Reading the interface between a nanobody and a pilin

Our starting design is a nanobody of 122 residues, set against the major type 1 subunit fimbrin, a pilin from Luteibacter.

Target sequence: MKISTITLAIAITLGATSFTAGAADLDGTINFTGSLTTSTCLIEGKPPGQNLAKKDVDLGGVPIGKLATAGATAGDRGFSITIGGSGDTGCEDGKLARVGFDTSSPLLDTTTGRLNVDAGGATGVQIEVANQDDDKAIHMFTERSHPVVIANHTAVIPLIARYHSLGNPVAGTANSRIGFNVTFD

Starting nanobody: DVQLVESGGGSVQAGGSLRLSCAASGRGSIILIMAWFRQAPGKEREFVVAIRTRLEIPSYADSVKGRFTISVDNAKDTVYLQMNSLKPEDTAVYYCAAVAIREGGNDYSIYWGLGTQVTVSS

Computed backbone of the complex, before any changes:
């Protein structure tokens, strides 16, 4: 992960202040997300590259007993990311599109490739995203979705979201989020 | 690696029909998409149709919607393209393509057939 050079420049250039060890010397983090693409495809009806697209997925409530064992899943909910649209002539037919995820997201567990939920809610559970075509989980740190072909200037990437147990779950709210981008071949 | 063999090309009068086949073979790969592209002399290769083989969801170019129908036989890893109401503009070499991943992987490769000629006389 790139640490912002702005933070390091501030730490290096000023005065008689001593550094203390560790992250306590930093004033904050600036997160940059985005992509460079050869495509002009709309993403969820919005221009690409400005983080304007928003997709809400409601997993609903599930009985905690369905998640008692580590590795158990529940609450499967299909959703999709829509690329292009009729009249989006810059969204070139025959190209492949896939969804990637913001690997710097604070809620992303880089070991499991799943999302932690917000603090103060449920514990012992993560949110998993899978490809709908094979029901296989996507490791959101290292992988992208399966590709789809753009046809009639449109592609729809079908996904599944679900709860994934870490074992010993505690009931509560289970909200999370991650940034995404679409890449083209 | 995936190998693709097209068949079913030929010559027909305008308004006629042809059925193309594309059989895929290969070990250790999972085919996600099979597609047809075509190339007329002096023109760029263009997208015709694709099918997401596991979901069996087809996607058609506007120029062929309602006239062409793609189907898949997943037991044989074979796709069929039924081409009806053929027009002289449909004359081209038709190429089969497959998008496949290795088992356990997430990166894909694109494989192409050698093509089959379709000729539609007016």
């Amino acid at each position: 992960m790139k640490i912002s050079t702005i933070t390091l420049a501030i730490a290096i250039t000023l005065g008689a202040t001593s550094f203390t060890a560790g992250a306590a010397d930093l004033d904050g983090t600036i997160n940059f997300t985005g992509s460079l693409t050869t495509s002009t495809c709309l993403i969820e009806g919005k221009p690409p590259g400005q983080n304007l697209a928003k997709k809400d997925v409601d997993l609903g409530g599930v009985p905690i007993g369905k998640l008692a064992t580590a590795g158990a899943t529940a609450g499967d909910r299909g959703f999709s990311i829509t690329i292009g649209g009729s009249g989006d002539t810059g969204c070139e037919d025959g190209k492949l599109a896939r969804v990637g995820f913001d690997t710097s997201s604070p809620l992303l567990d880089t070991t499991t490739g799943r999302l932690n939920v917000d603090a103060g809610g449920a514990t012992g559970v993560q949110i998993e995203v899978a490809n709908q075509d094979d029901d296989k989980a996507i490791h959101m740190f290292t992988e992208r979705s399966h590709p789809v072909v753009i046809a009639n200037h449109t592609a729809v990437i079908p996904l599944i979201a679900r709860y994934h147990s870490l074992g010993n779950p505690v009931a509560g709210t289970a909200n999370s989020r991650i940034g995404f981008n679409v890449t083209f071949d | 690696d995936v190998q693709l063999v097209e068949s079913g090309g030929g010559s027909v009068q305008a308004g006629g029909s042809l059925r193309l086949s594309c059989a895929a073979s290969g070990r250790g790969s999972i085919i996600l998409i099979m597609a047809w592209f075509r190339q007329a002399p002096g023109k760029e290769r263009e997208f015709v149709v694709a099918i997401r083989t596991r979901l069996e969801i087809p996607s058609y170019a506007d120029s062929v919607k309602g006239r062409f129908t793609i189907s898949v036989d997943n037991a044989k890893d074979t796709v069929y393209l039924q081409m009806n109401s053929l027009k002289p503009e449909d004359t081209a070499v038709y190429y089969c393509a497959a998008v496949a991943i290795r088992e356990g992987g997430n990166d894909y490769s694109i494989y192409w057939g050698l093509g089959t000629q379709v000729t539609v006389s007016s």

All structures here are computed, and so are the effects on binding, which no experiment has checked. Residues are numbered sequentially along each chain, not by an antibody scheme.

The nanobody sits on target strands and neighbouring loops. Its CDR1 residues Leu32 and Ile33 cover the target's His146 to Val149, while framework Phe37 and Phe47 rest on the target's Gly94. In CDR2, Ala50 meets the target's Val149, Arg52 its Val148, and Arg54 and Leu55 its Asp133. CDR3 gathers around the target's Leu96 and Arg98. Mutations are always in the nanobody, and each design is built on and compared with the incumbent, the best so far.

What happens if we change leucine 32 to valine and isoleucine 33 to leucine in CDR1?

Prediction: The pair is damaging. Leu32 lies against the target's His146 and Pro147, and Ile33 against its Val148 and Val149, but the mutant has no reliable placement. Both replacements are hydrophobic, so length and branching may matter here too.

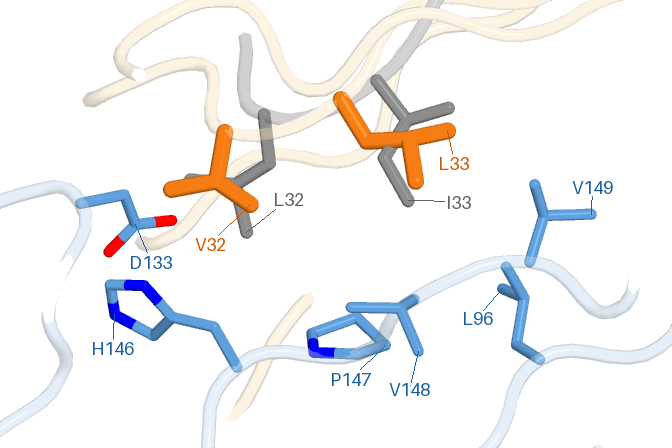
Leucine 32 to valine and isoleucine 33 to leucine near target His146 to Val149, with old side chains gray, new ones orange and target residues blue. Each close-up shows one of several predicted models, with close polar atoms joined by dashes; some don't hold up in repeat predictions, and the text doesn't count them.

How about isoleucine 33 to lysine, with asparagine 106 to glycine and isoleucine 110 to leucine in CDR3?

Prediction: These are severely damaging, and no dependable pose emerges. Lysine would bring charge to the target's valines, glycine cannot make Asn106's side-chain hydrogen bond to the target's Arg98, and Leu110 would reshape a contact with its Leu96. Any of these could contribute.

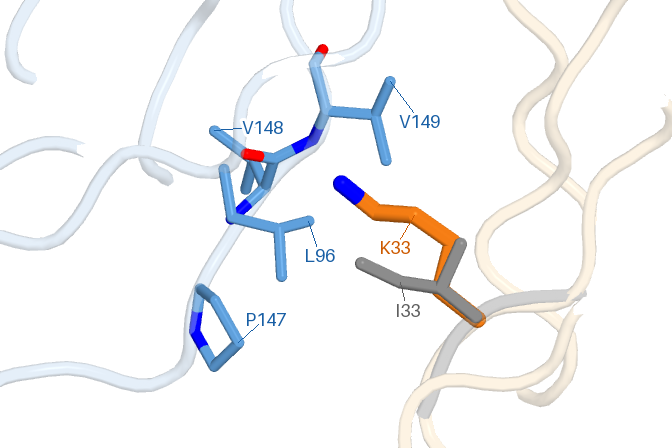
Isoleucine 33 to lysine, laid onto the earlier pose, near target Val148 and Val149.

What follows from serine 29 to arginine in CDR1 and glycine 105 to serine in CDR3?

Prediction: The change is damaging, and the binding position becomes uncertain. Neither original residue touches the target consistently, so contacts do not explain this.

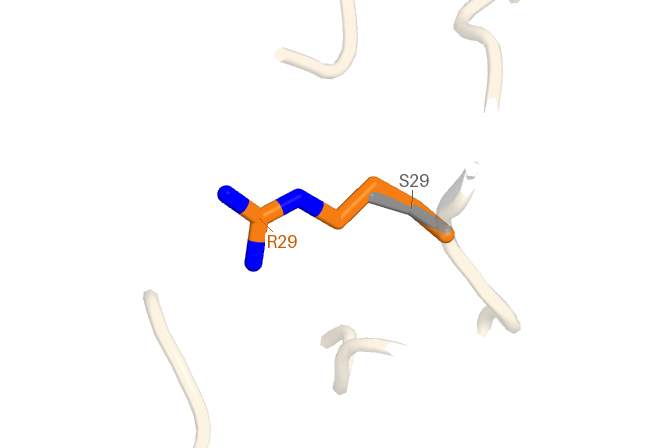
Serine 29 to arginine, with no target residue near enough to draw.

Suppose we take serine 59 to glutamate in CDR2, with isoleucine 101 to leucine and tyrosine 108 to serine in CDR3?

Prediction: This design is predicted to be very damaging. In the incumbent, Ser59 grazes the target's Ala151 and Ile101 meets its His146. Tyr108 lies among the target's Leu96, Arg98, Pro147 and Asp185, hydrogen bonding to the aspartate. The mutant finds no convincing pose, plausibly because serine cannot fill that space, though the mutations are not separated.

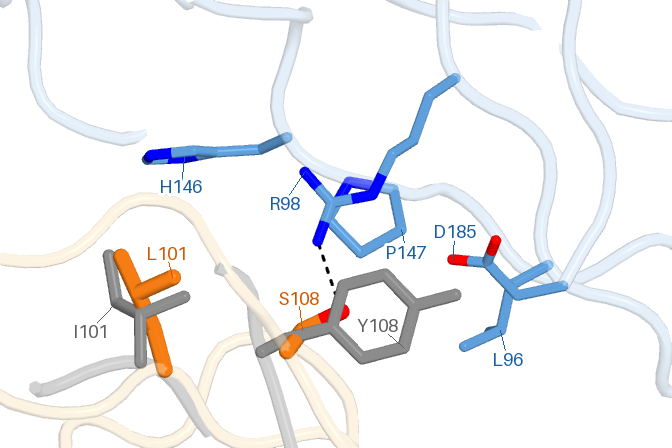
Tyrosine 108 to serine and isoleucine 101 to leucine near target Leu96, Arg98, His146, Pro147 and Asp185.

And isoleucine 33 to tyrosine, arginine 54 to valine and serine 59 to leucine?

Prediction: Together they are strongly damaging, leaving no trustworthy placement. A ring may fit poorly where Ile33 meets the target's valines, and Val54 would offer less reach and no positive charge beside its Asp133.

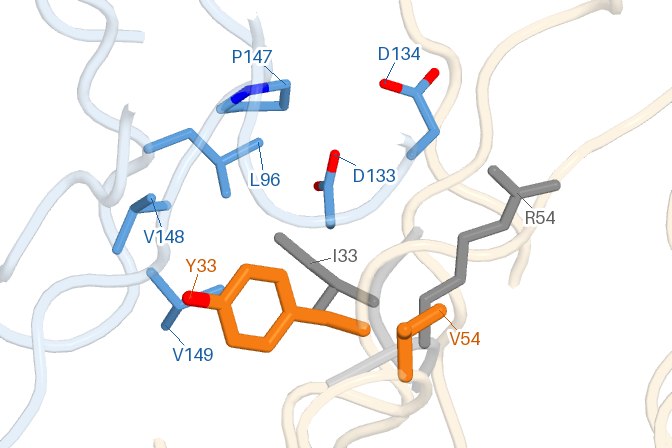
Isoleucine 33 to tyrosine and arginine 54 to valine near target Asp133, Val148 and Val149.

What do serine 29 to asparagine, serine 59 to glycine and isoleucine 110 to arginine do?

Prediction: The combination is advantageous, and all three mutations enter the incumbent. Arg110 keeps isoleucine's contact with the target's Leu96 and adds a salt bridge to its Asp185. That suits a side chain with a hydrocarbon stem and a charged tip, although the gain cannot be assigned to it alone. Asn29 has no lasting contact, Gly59 still only brushes the target's Ala151, and the nanobody's Asp62 loses its hydrogen bond to the target's Asn152.

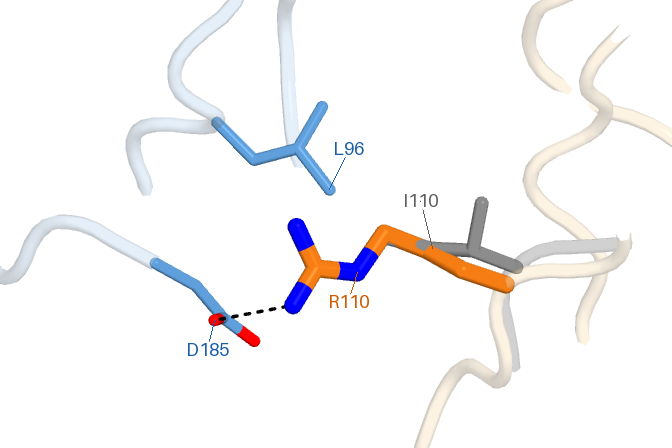
Isoleucine 110 to arginine beside target Leu96 and Asp185.

How do leucine 55 to phenylalanine, isoleucine 101 to arginine and glycine 105 to glutamine fare?

Prediction: They prove highly damaging, with no settled pose. Leu55 rests on the target's Asp133 and Ile101 on its His146, while Gly105 has no regular partner. Every replacement is larger, so crowding is one possible cause.

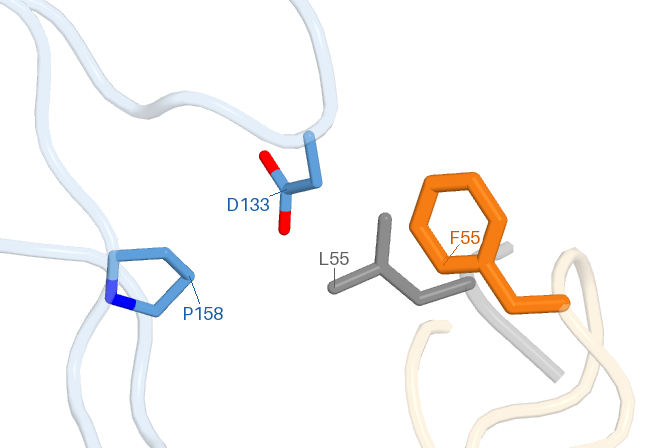
Leucine 55 to phenylalanine near target Asp133 and Pro158.

What of aspartate 107 to isoleucine and tyrosine 108 to phenylalanine, neighbours in CDR3?

Prediction: The effect is sharply damaging, and the complex cannot be modelled reliably. Phenylalanine keeps the ring but lacks the hydroxyl for hydrogen bonding to the target's Asp185. That loss may matter, yet Asp107, though it has no consistent target contact, could help shape the loop.

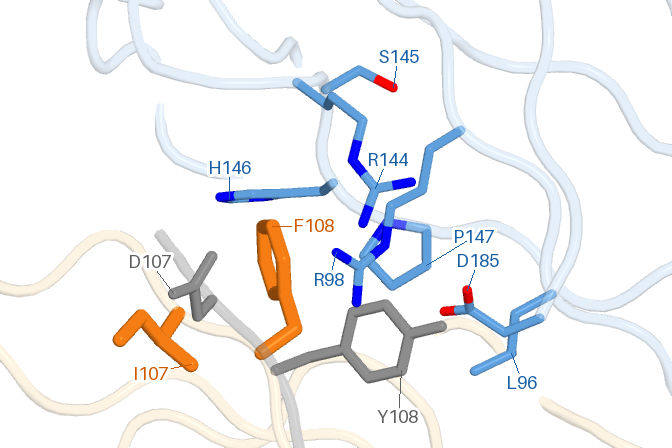
Aspartate 107 to isoleucine and tyrosine 108 to phenylalanine near target Leu96, Arg98, Pro147 and Asp185.

Where do leucine 32 to valine and arginine 110 to threonine take us?

Prediction: This pair is heavily damaging and yields no credible pose. Valine has less reach toward the target's His146 and Pro147, and threonine cannot reproduce the salt bridge to its Asp185. Val32 has now appeared in two weaker designs, though never alone.

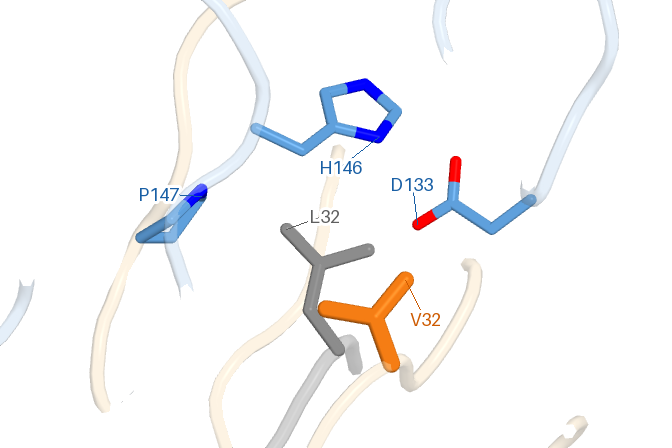
Leucine 32 to valine near target His146 and Pro147.

What if we combine isoleucine 33 to phenylalanine, glycine 105 to tryptophan and tyrosine 108 to lysine?

Prediction: The set is damaging by a wide margin, and its placement is unresolved. Lysine might pair with the target's Asp185, but it would trade a flat ring for a positive charge near its Arg98. The new rings at 33 and 105 may also be hard to accommodate.

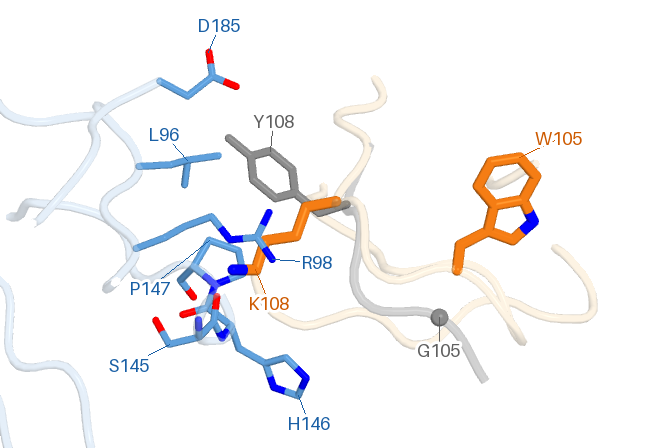
Tyrosine 108 to lysine and glycine 105 to tryptophan, laid onto the earlier pose, near target Leu96, Arg98, Pro147 and Asp185.

How does the nanobody respond to arginine 52 to serine in CDR2 and serine 109 to threonine in CDR3?

Prediction: The pair is strongly advantageous, and both mutations join the incumbent. Arg52 packs against the target's Val148 and hydrogen bonds to the backbone of its Val156, whereas Ser52 holds no steady contact. Position 109 has none before or after. The contacts at these positions therefore do not explain the gain.

Perhaps removing a bulky, charged side chain lets its neighbours settle: the nanobody's Ile33 now also reaches the target's Pro147, and Leu55 its Pro158. Threonine could equally be helping CDR3 hold its shape.

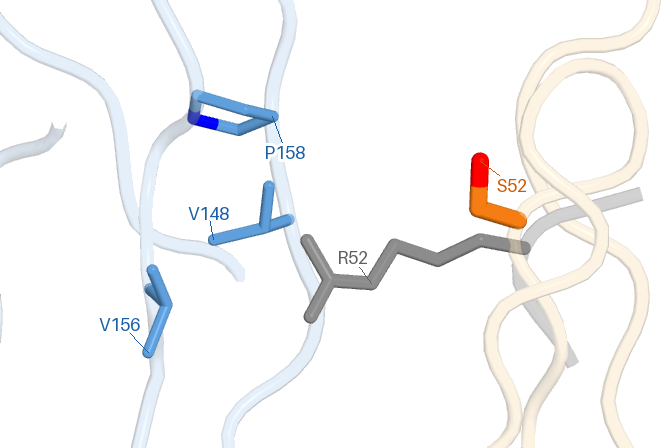
Arginine 52 to serine near target Val148, Val156 and Pro158.

What comes of valine 99 to threonine, glutamate 103 to proline and asparagine 106 to aspartate, all in CDR3?

Prediction: This design is predicted to be damaging. Asp106 keeps the backbone hydrogen bonds and forms salt bridges with the target's Arg98 and Arg144. The nanobody's Arg54 also gains a salt bridge to the target's Asp134, and Arg110 a hydrogen bond to the backbone of its Gly94. However, Thr99 only skims the target's Leu96 and Pro147, where valine packs against Leu96. Position 103 has no steady contact either way. Looser hydrophobic packing, or a loop constrained by proline, may outweigh the new polar contacts.

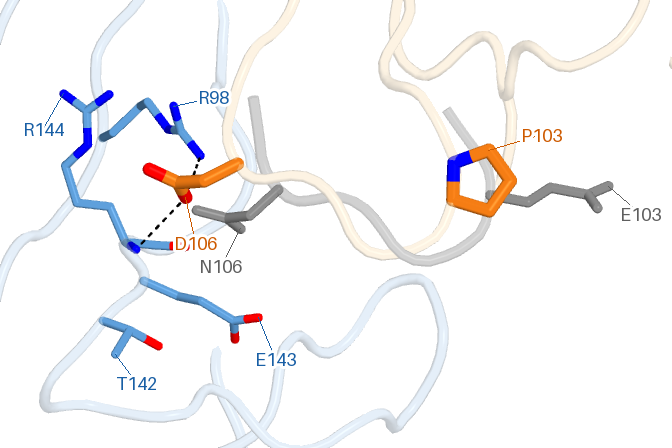
Asparagine 106 to aspartate and glutamate 103 to proline near target Arg98, Glu143 and Arg144.

What about isoleucine 33 to lysine with tyrosine 108 to asparagine?

Prediction: These are deeply damaging, and no clear pose is found. Both residues being replaced cover the target's Pro147 and nearby hydrophobic side chains, which a charged lysine and a small amide would probably serve poorly.

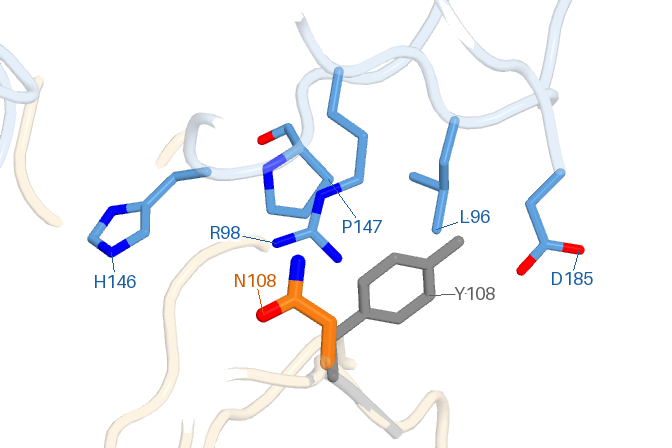
Tyrosine 108 to asparagine, laid onto the earlier pose, near target Leu96, Arg98, Pro147 and Asp185.

Suppose we change arginine 54 to histidine, leucine 55 to alanine and arginine 110 to tyrosine?

Prediction: The result is severely damaging. His54 still meets the target's Asp133 and Tyr110 its Leu96, but Ala55 loses leucine's hold on the target's Asp133 and Pro158. The nanobody's Asn106, itself unchanged, loses its hydrogen bonds to the target's Arg98 and Arg144. The mutations seem to disturb the interface beyond their own positions.

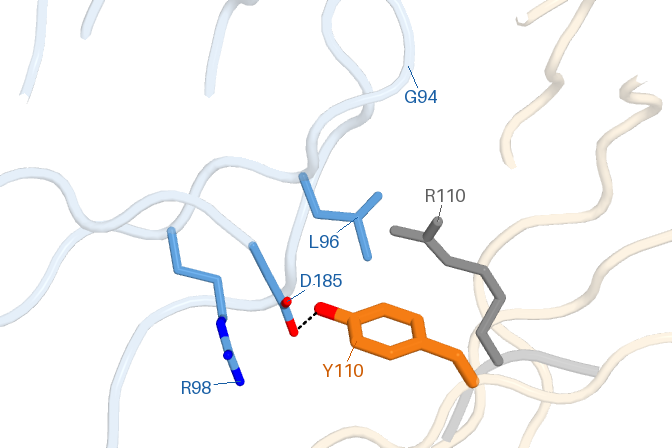
Arginine 110 to tyrosine near target Gly94, Leu96, Arg98 and Asp185.

What is the effect of arginine 54 to proline and tyrosine 108 to arginine?

Prediction: The pair is very damaging, with no reliable arrangement on the target. Proline could bend CDR2 where it meets the target's Asp133, and Arg108 would put like charge beside its Arg98.

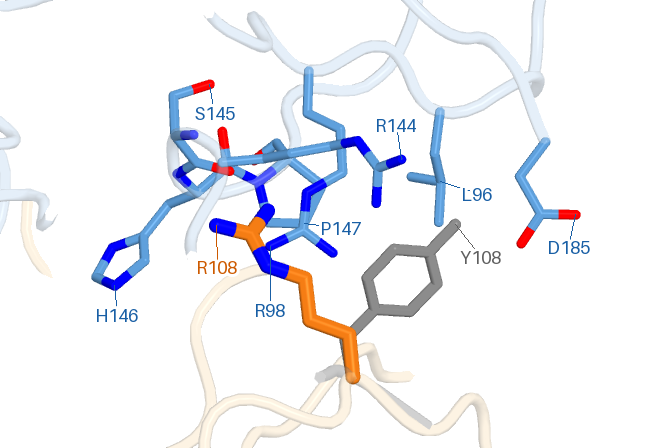
Tyrosine 108 to arginine, laid onto the earlier pose, near target Leu96, Arg98, Pro147 and Asp185.

The best design overall carries serine 29 to asparagine, arginine 52 to serine, serine 59 to glycine, serine 109 to threonine and isoleucine 110 to arginine. Its predicted binding is far better than that of the start, with moderate confidence in the modelled interface.

Final nanobody: DVQLVESGGGSVQAGGSLRLSCAASGRGNIILIMAWFRQAPGKEREFVVAISTRLEIPGYADSVKGRFTISVDNAKDTVYLQMNSLKPEDTAVYYCAAVAIREGGNDYTRYWGLGTQVTVSS

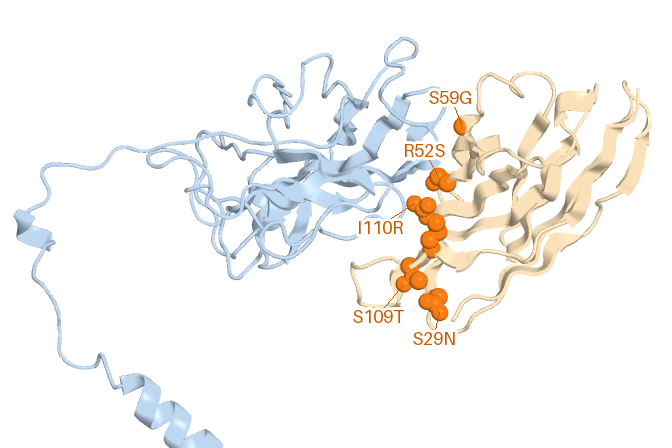
The whole final complex, with the target pale blue, the nanobody pale orange and side chains that differ from the start as orange spheres.

What does this target want from a binder? The predictions favor close hydrophobic packing over its His146 to Val149, supplied by the nanobody's Leu32, Ile33, Ala50 and Ile101, with framework Phe37 and Phe47 over its Gly94. They favor Tyr108, whose ring and hydroxyl suit the site formed by the target's Leu96, Arg98, Pro147 and Asp185. Alongside it, they favor a neutral hydrogen-bonding Asn106 for the target's Arg98 and Arg144, and Val99 and Arg110 against its Leu96. Arg110's salt bridge is absent from the final model, so packing is its more consistent role. In CDR2, the favored pattern is a small Ser52, with Arg54 and Leu55 retained against the target's Asp133.

The predictions argue against replacing Ile33 or Tyr108, shortening Leu32, enlarging Gly105, or judging a design by its added salt bridges. Because every design changes several residues at once, these preferences rest on combinations, and no single mutation is tested alone.